Q: The target is the HTH gntR-type domain of Mb0601, an uncharacterized transcriptional regulator from Mycobacterium bovis.

Target sequence: RSVPEEVFEQIATDVLTGEMPPGEALPSERRLAELLGVSRPAVREALKRLSAAGLVEVRQGDVTTVRDF

Starting minibinder: MREVSGSGRNKSLSLVLDGDVLTITLEIDGETEVLRIEGPIPEKLIRFLIGSMSYVAEKIEEGENAEEILESLRLFLPVFLRYARKEYGRRLAQ

The two are predicted to dock like this:
């Protein structure tokens, strides 16, 4: 499993368990890279995939939030 | 019964909740993956799933980034299955 896939799974899990509730802003790419001990490009790829799967949305100003339905 | 579906060129997604049986079907280039879970699922999780799968279904029908979207779903479904199994304590065979 690639590092971006691992980041994807961690964040998706946090969303499903409610650790990151609908509407919540995620930490920045830089902060996520620090927290998870991974590169910023790996975080960027994971966030792109999370958005593609309909779990998060990149909003104005590059803030990523959990989708609120 | 609640359902979401969307299809595009060689790609489709459906989610059907009928009573307590949730079925998600993903088809990519002739290969079909089915996830089936029987048991009560919390309403707020159901609402979130229907919302995100509706978004994905719309993107599949628009054709934009469809392959990336479907591959992202392939990463998501195992995560959802693991969470659902913990929450309910049982799982239907795929």
């Amino acid at each position: 499993r690639s590092v971006p896939e691992e980041v994807f799974e961690q964040i998706a899990t946090d969303v499903l368990t409610g650790e990151m509730p609908p509407g919540e802003a995620l930490p920045s790419e830089r902060r996520l890279a620090e927290l998870l001990g991974v590169s910023r490009p790996a975080v960027r790829e994971a966030l792109k995939r999370l958005s593609a799967a309909g779990l998060v949305e990149v909003r104005q100003g590059d803030v990523t939030t959990v989708r609120d339905f | 019964m609640r359902e979401v579906s969307g299809s595009g060129r060689n790609k489709s997604l459906s989610l059907v909740l009928d009573g307590d049986v949730l079925t998600i079907t993903l088809e990519i280039d002739g290969e079909t993956e089915v996830l089936r879970i029987e048991g009560p699922i919390p309403e707020k999780l159901i609402r979130f799933l229907i919302g995100s799968m509706s978004y994905v279904a719309e993107k599949i029908e628009e054709g934009e980034n469809a392959e990336e979207i479907l591959e992202s779903l392939r990463l998501f479904l195992p995560v959802f299955l693991r969470y659902a199994r913990k929450e309910y304590g049982r799982r239907l065979a795929q």

A: All structures and binding effects discussed here are computed predictions, not measurements.

Q: The binder's Tyr55 rests against target Gly54 and Arg67, its Arg82 forms a salt bridge with target Glu9, and its Tyr83 touches target Leu16 and Thr17. What happens with tyrosine 55 to aspartate, arginine 82 to tyrosine and tyrosine 83 to phenylalanine?

A: The modelled interaction gets much weaker, and no reliable pose emerges. Losing the salt bridge may contribute, but the mutations cannot be separated.

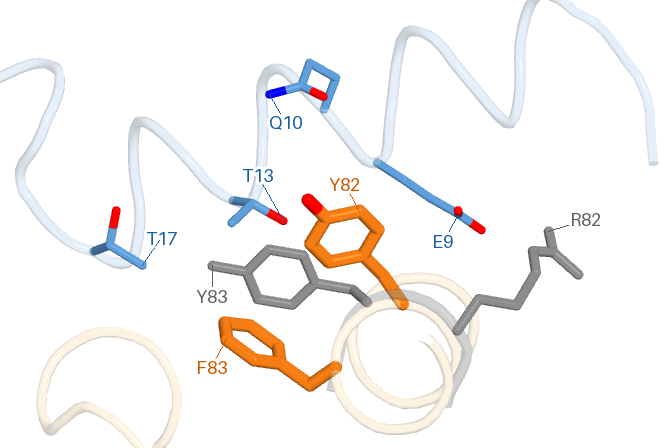
Arginine 82 to tyrosine and tyrosine 83 to phenylalanine, with the old binder overlaid on the new pose: old side chains gray, new ones orange, and target Glu9, Gln10, Thr13 and Thr17 blue. The close-ups each come from a single predicted structure, whose polar contacts are dashed; a bond that most other predictions lack is treated as absent in the text.

Q: What about serine 72 to tryptophan and leucine 75 to arginine? The serine meets target Arg49, Ala52 and Ala53; the leucine, target Glu5 and Phe8.

A: The predicted effect is negative. The binder's placement is uncertain, though tryptophan may be too bulky here.

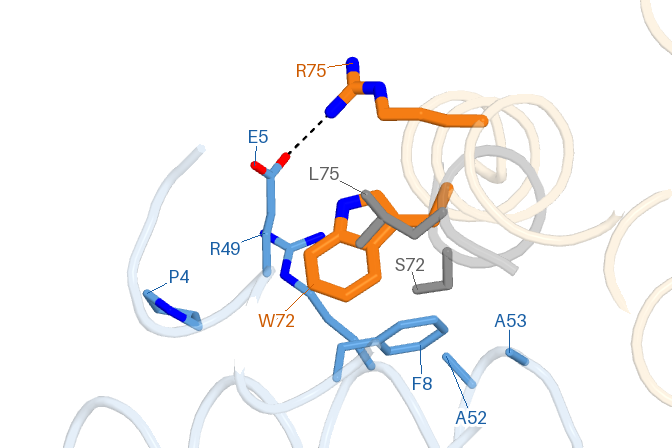
Serine 72 to tryptophan and leucine 75 to arginine, with target Glu5, Phe8, Arg49 and Ala52.

Q: And glycine 51 to isoleucine, methionine 53 to tyrosine and valine 79 to histidine? The first two graze target Phe69 and Ala53 respectively, while the valine lies against target Glu9.

A: This variant weakens the modelled interaction, leaving no trustworthy contacts to explain why.

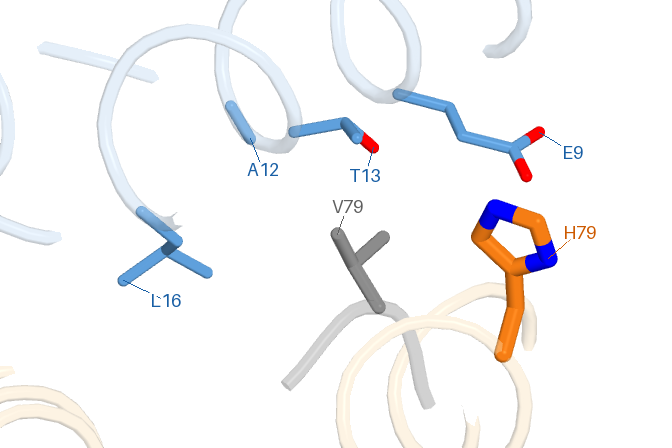
Valine 79 to histidine, with target Glu9, Ala12, Thr13 and Leu16.

Q: Binder Phe48 sits against target Val15, Leu55, Val66 and Phe69. How does phenylalanine 48 to tyrosine fare, alongside valine 79 to leucine beside target Glu9?

A: The modelled interaction gets weaker. The leucine adds target Phe8, but the tyrosine touches only target Val15 and Pro22. Its hydroxyl may suit this hydrophobic patch poorly.

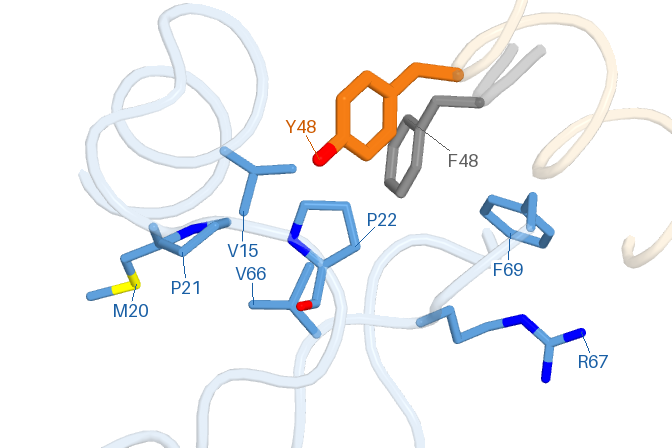
Phenylalanine 48 to tyrosine, with target Val15, Pro22, Val66 and Phe69.

Q: What of arginine 47 to phenylalanine, serine 52 to leucine and serine 72 to leucine? In that order, the old residues brush target Phe69, touch target Gly54, and meet target Arg49, Ala52 and Ala53.

A: Their predicted effect is negative. With no dependable pose, crowding where the small serines sat is only a guess.

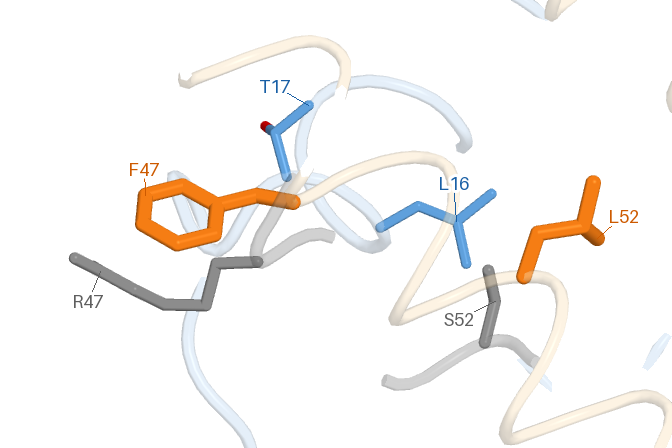
Serine 52 to leucine and arginine 47 to phenylalanine, with the old binder overlaid on the new pose, and target Leu16 and Thr17.

Q: And glycine 39 to tyrosine with tyrosine 55 to histidine? The glycine, in a loop, has no lasting target contact; binder Tyr55 leans on target Gly54 and Arg67.

A: The modelled interaction gets much stronger, and this becomes the working design. The histidine keeps target Gly54 and hydrogen-bonds to target Arg67 and the backbone of target Ser51 and Ala52. Those bonds plausibly explain the gain, since binder Tyr39 makes no steady contact, though neither mutation appears alone.

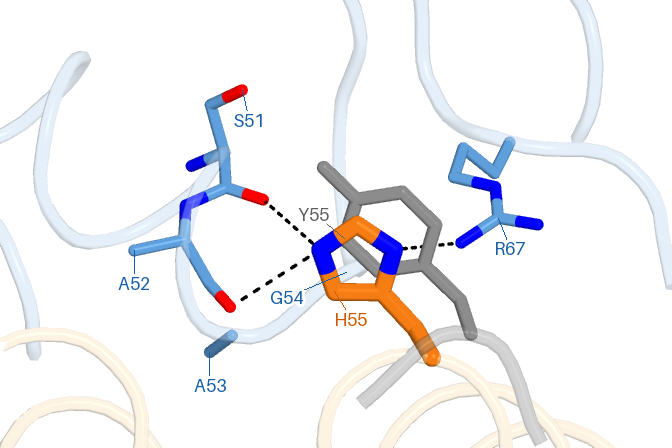
Tyrosine 55 to histidine, with target Ser51, Ala52, Gly54 and Arg67.

Q: Binder Ser52 now hydrogen-bonds to the backbone of target Ala53, and binder Arg47 skims target Phe69. What do arginine 47 to serine and serine 52 to valine do?

A: The predicted effect is about neutral, so neither is kept. Binder Ser47 has no stable contact, and the valine meets target Leu55 and Phe69, perhaps offsetting the lost hydrogen bond.

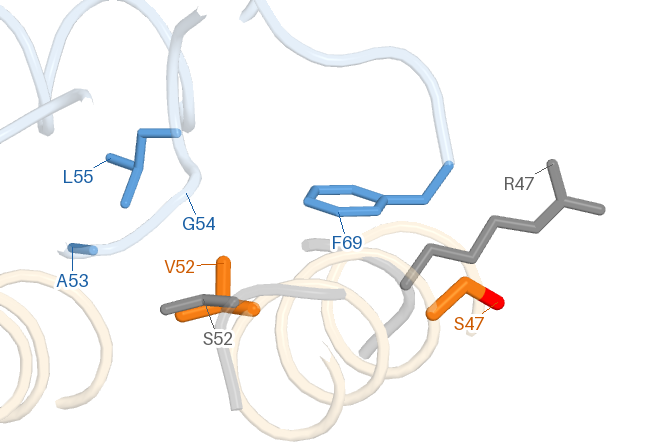
Serine 52 to valine and arginine 47 to serine, with target Ala53, Leu55 and Phe69.

Q: Consider phenylalanine 48 to tyrosine, glycine 51 to leucine and leucine 75 to valine. The phenylalanine now covers target Val15, Leu16, Pro22, Val66 and Phe69, the glycine grazes target Arg67 and Phe69, and binder Leu75 touches target Glu5 and Phe8.

A: The predicted effect is strongly negative. No convincing pose results, so disrupted hydrophobic packing is just one possibility.

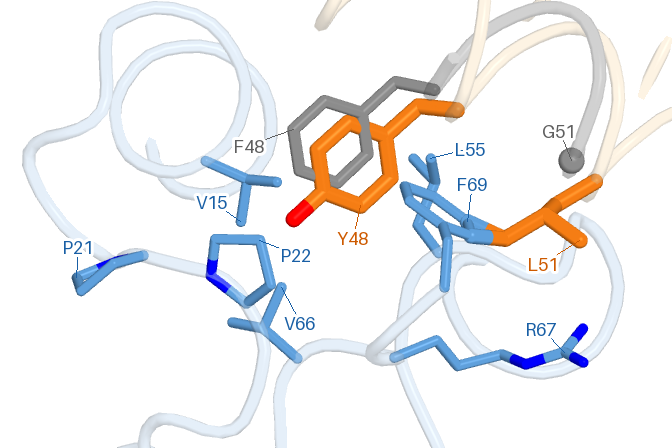
Phenylalanine 48 to tyrosine and glycine 51 to leucine, with target Val15, Pro22, Arg67 and Phe69.

Q: How about phenylalanine 48 to glutamine on that same patch, with serine 72 to glycine against target Arg49, Ala52 and Ala53?

A: The modelled interaction weakens. The glutamine hydrogen-bonds to the backbone of target Val15 and touches target Leu16, while the glycine makes only glancing contacts. A polar bond probably cannot replace the lost packing.

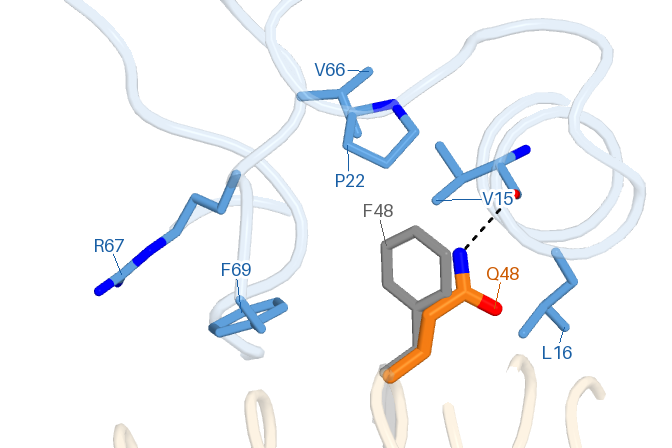
Phenylalanine 48 to glutamine, with target Val15, Leu16, Pro22 and Phe69.

Q: From those same contacts, what about phenylalanine 48 to valine and serine 72 to tyrosine, plus serine 52 to threonine at the bond to target Ala53?

A: The predicted effect is negative. The valine reaches only target Leu16 and Phe69, the tyrosine only target Ala52, and the threonine meets target Leu55 and Phe69. Binder His55 loses its bond to target Arg67, which may compound the thinner packing at position 48.

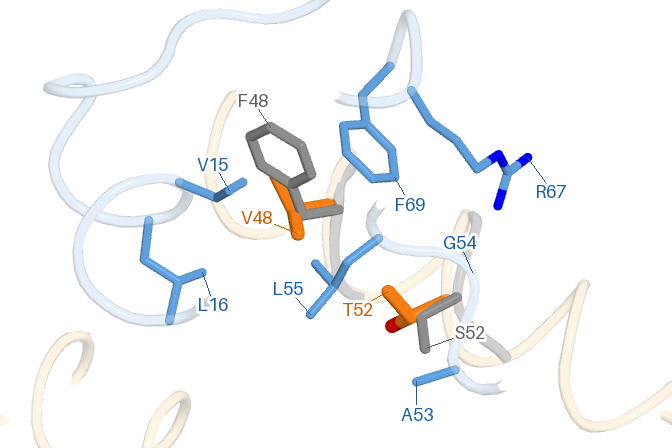
Phenylalanine 48 to valine and serine 52 to threonine, with target Leu16, Ala53, Leu55 and Phe69.

Q: And phenylalanine 48 to leucine on the hydrophobic patch, with histidine 55 to threonine, where the histidine bonds to target Ser51, Ala52 and Arg67?

A: A weaker modelled interaction results. The leucine retains only target Leu16; the threonine keeps target Gly54 and Arg67 but lacks the backbone bonds. Leucine seems unable to span the patch as the ring does.

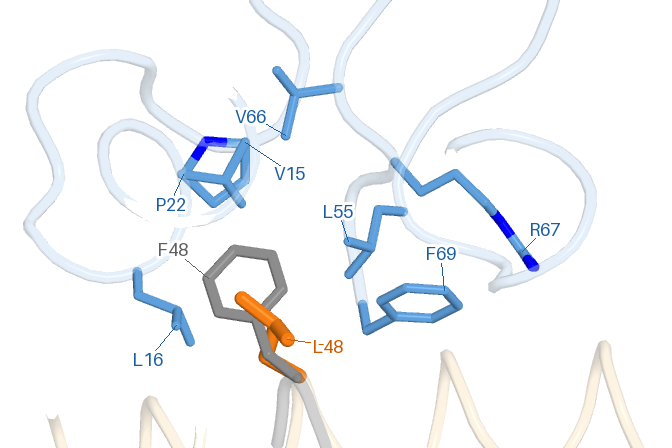
Phenylalanine 48 to leucine, with target Val15, Leu16, Val66 and Phe69.

Q: Suppose the same histidine 55 to threonine comes with phenylalanine 76 to tyrosine. That phenylalanine lies against target Phe8, Leu16 and Leu55.

A: The modelled interaction gets slightly stronger, and both mutations enter the working design. The tyrosine keeps those contacts and adds target Ala53, while the threonine touches target Gly54. Several polar contacts disappear, so the small gain has no clear explanation.

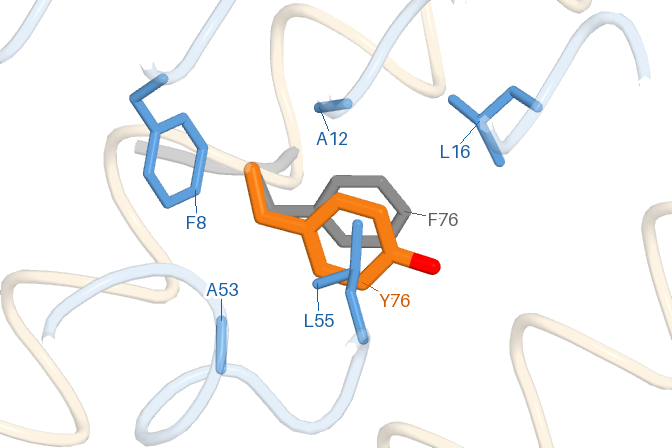
Phenylalanine 76 to tyrosine, with target Phe8, Leu16, Ala53 and Leu55.

Q: What about valine 56 to threonine, glutamate 68 to aspartate and leucine 73 to tryptophan? The valine and leucine touch target Ala53, and the glutamate pairs with target Lys48.

A: The modelled interaction is essentially unchanged, and the working design stays. The threonine and tryptophan both touch target Ala53, the tryptophan also bonding to its backbone. That may help balance the salt bridge the shorter aspartate loses.

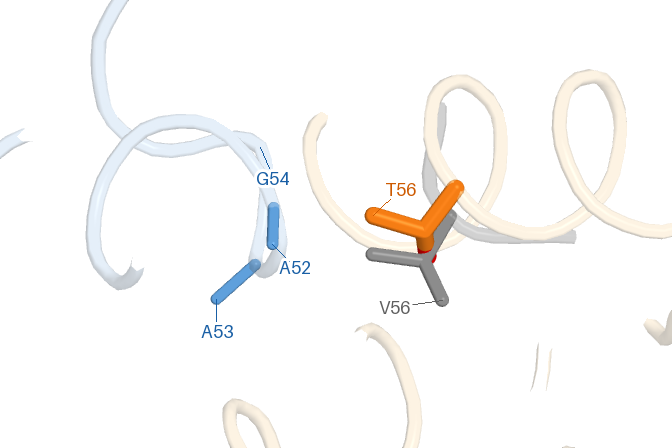
Valine 56 to threonine, with target Ala52, Ala53 and Gly54.

Q: Take phenylalanine 48 to tyrosine, serine 52 to tyrosine and tyrosine 83 to threonine. On the target, the first currently contacts Val15, Leu55, Val66 and Phe69; the second, Gly54 and Phe69; the third, Leu16 and Thr17.

A: The predicted effect is negative. Binder Tyr48 stays on the patch and bonds to the backbone of target Arg67, binder Tyr52 meets target Ala53, and the threonine keeps both neighbors. Binder Thr55, Val56 and Glu68 lose contacts, suggesting that added bulk shifts the interface.

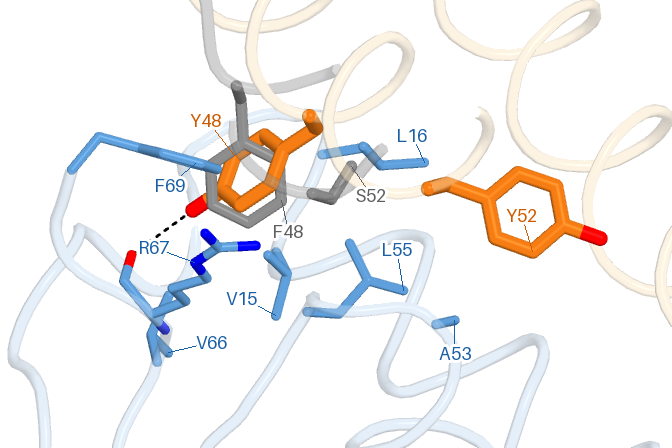
Phenylalanine 48 to tyrosine and serine 52 to tyrosine, with target Val15, Ala53, Arg67 and Phe69.

Q: And isoleucine 69 to serine, tyrosine 76 to phenylalanine and tyrosine 83 to glutamine? The isoleucine grazes target Ala52, binder Tyr76 meets target Phe8, Leu16, Ala53 and Leu55, and binder Tyr83 touches target Leu16 and Thr17.

A: The predicted effect is positive, making this the working design. The serine hydrogen-bonds to the backbone of target Ala52, the phenylalanine gives up only target Ala53, and the glutamine keeps target Leu16. Binder Lys44 also bonds to the backbone of target Thr17. The new bonds may help, though no mutation can take sole credit.

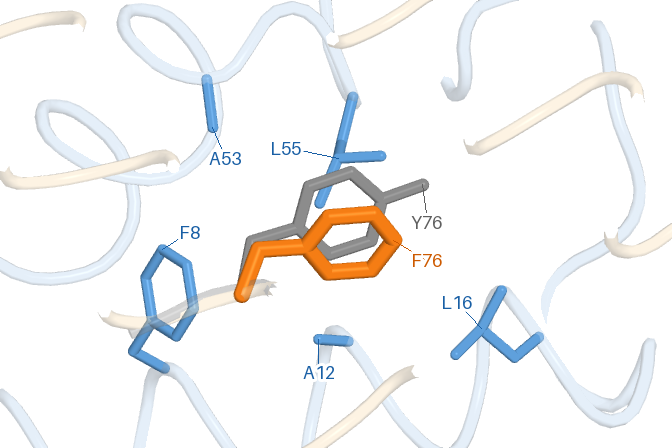
Tyrosine 76 to phenylalanine, with target Phe8, Leu16, Ala53 and Leu55.

Q: What do serine 52 to tryptophan and glutamate 68 to threonine do? The serine bonds to the backbone of target Ala53; the glutamate pairs with target Lys48 and touches target Ala52.

A: The modelled interaction gets far weaker. The tryptophan keeps the bond and adds target Leu55 and Phe69, while the threonine retains only target Ala52. The lost salt bridge and altered packing of binder Phe48 may both matter.

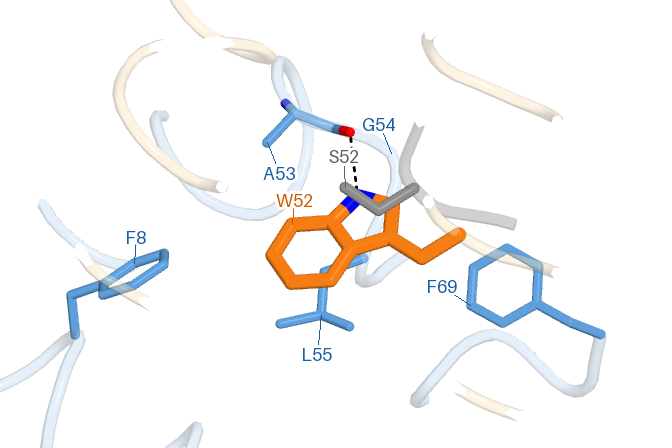
Serine 52 to tryptophan, with target Ala53, Leu55 and Phe69.

Q: How about arginine 47 to tryptophan and glycine 51 to isoleucine? Both old residues just brush target Phe69.

A: The predicted effect is roughly neutral, and neither is carried forward. Both new side chains settle against target Phe69, the isoleucine also against target Arg67. Losses elsewhere, including binder Lys44's hydrogen bond, may cancel this.

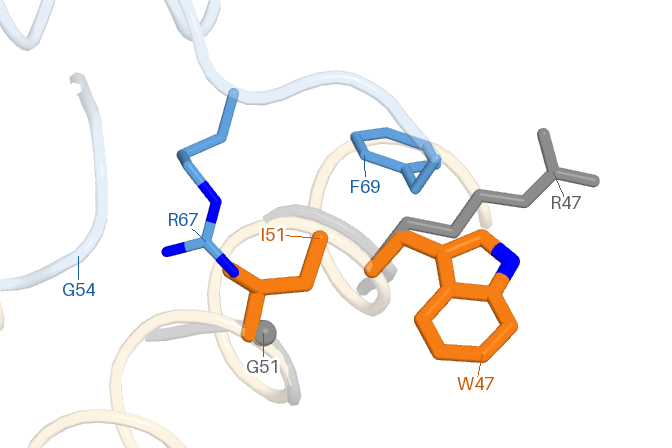
Glycine 51 to isoleucine and arginine 47 to tryptophan, with target Gly54, Arg67 and Phe69.

Q: Which variant ranks best overall?

A: The one carrying glycine 39 to tyrosine, tyrosine 55 to threonine, isoleucine 69 to serine and tyrosine 83 to glutamine. Its modelled interaction is much stronger than the start's, and its interface is confidently predicted.

Final sequence: MREVSGSGRNKSLSLVLDGDVLTITLEIDGETEVLRIEYPIPEKLIRFLIGSMSTVAEKIEEGENAEESLESLRLFLPVFLRQARKEYGRRLAQ

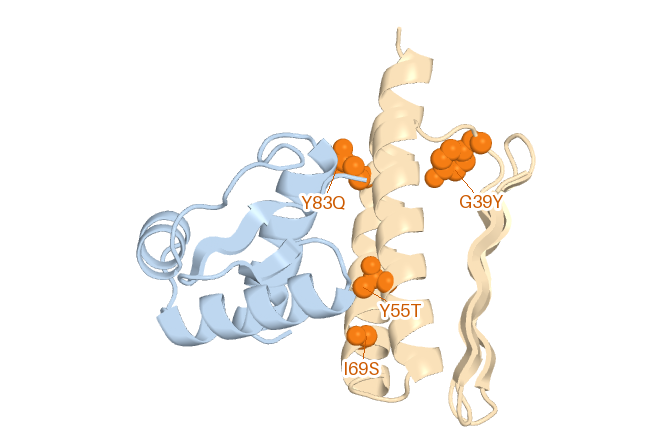
The final complex, with the target pale blue, the binder pale orange and side chains that differ from the start as orange spheres.

Q: So what does this target want from a binder?

A: The predictions favor two helices presenting aromatic rings to hydrophobic surface. Binder Phe48 spans target Val15, Leu16, Pro22, Val66 and Phe69, while phenylalanine or tyrosine at 76 covers target Phe8, Leu16 and Leu55, flanked by binder Leu75 and Val79.

Along target Arg49 to Gly54, they favor compact side chains that can hydrogen-bond: serines at binder positions 52, 69 and 72, and histidine or threonine at 55. Binder Glu68 and Arg82 add salt bridges to target Lys48 and Glu9, although each bridge is absent from a variant that holds its ground.

They argue against replacing binder Phe48, even with tyrosine, and against bulky residues at 52 or 72. Every such variant has weaker predicted binding, though each carries other mutations too.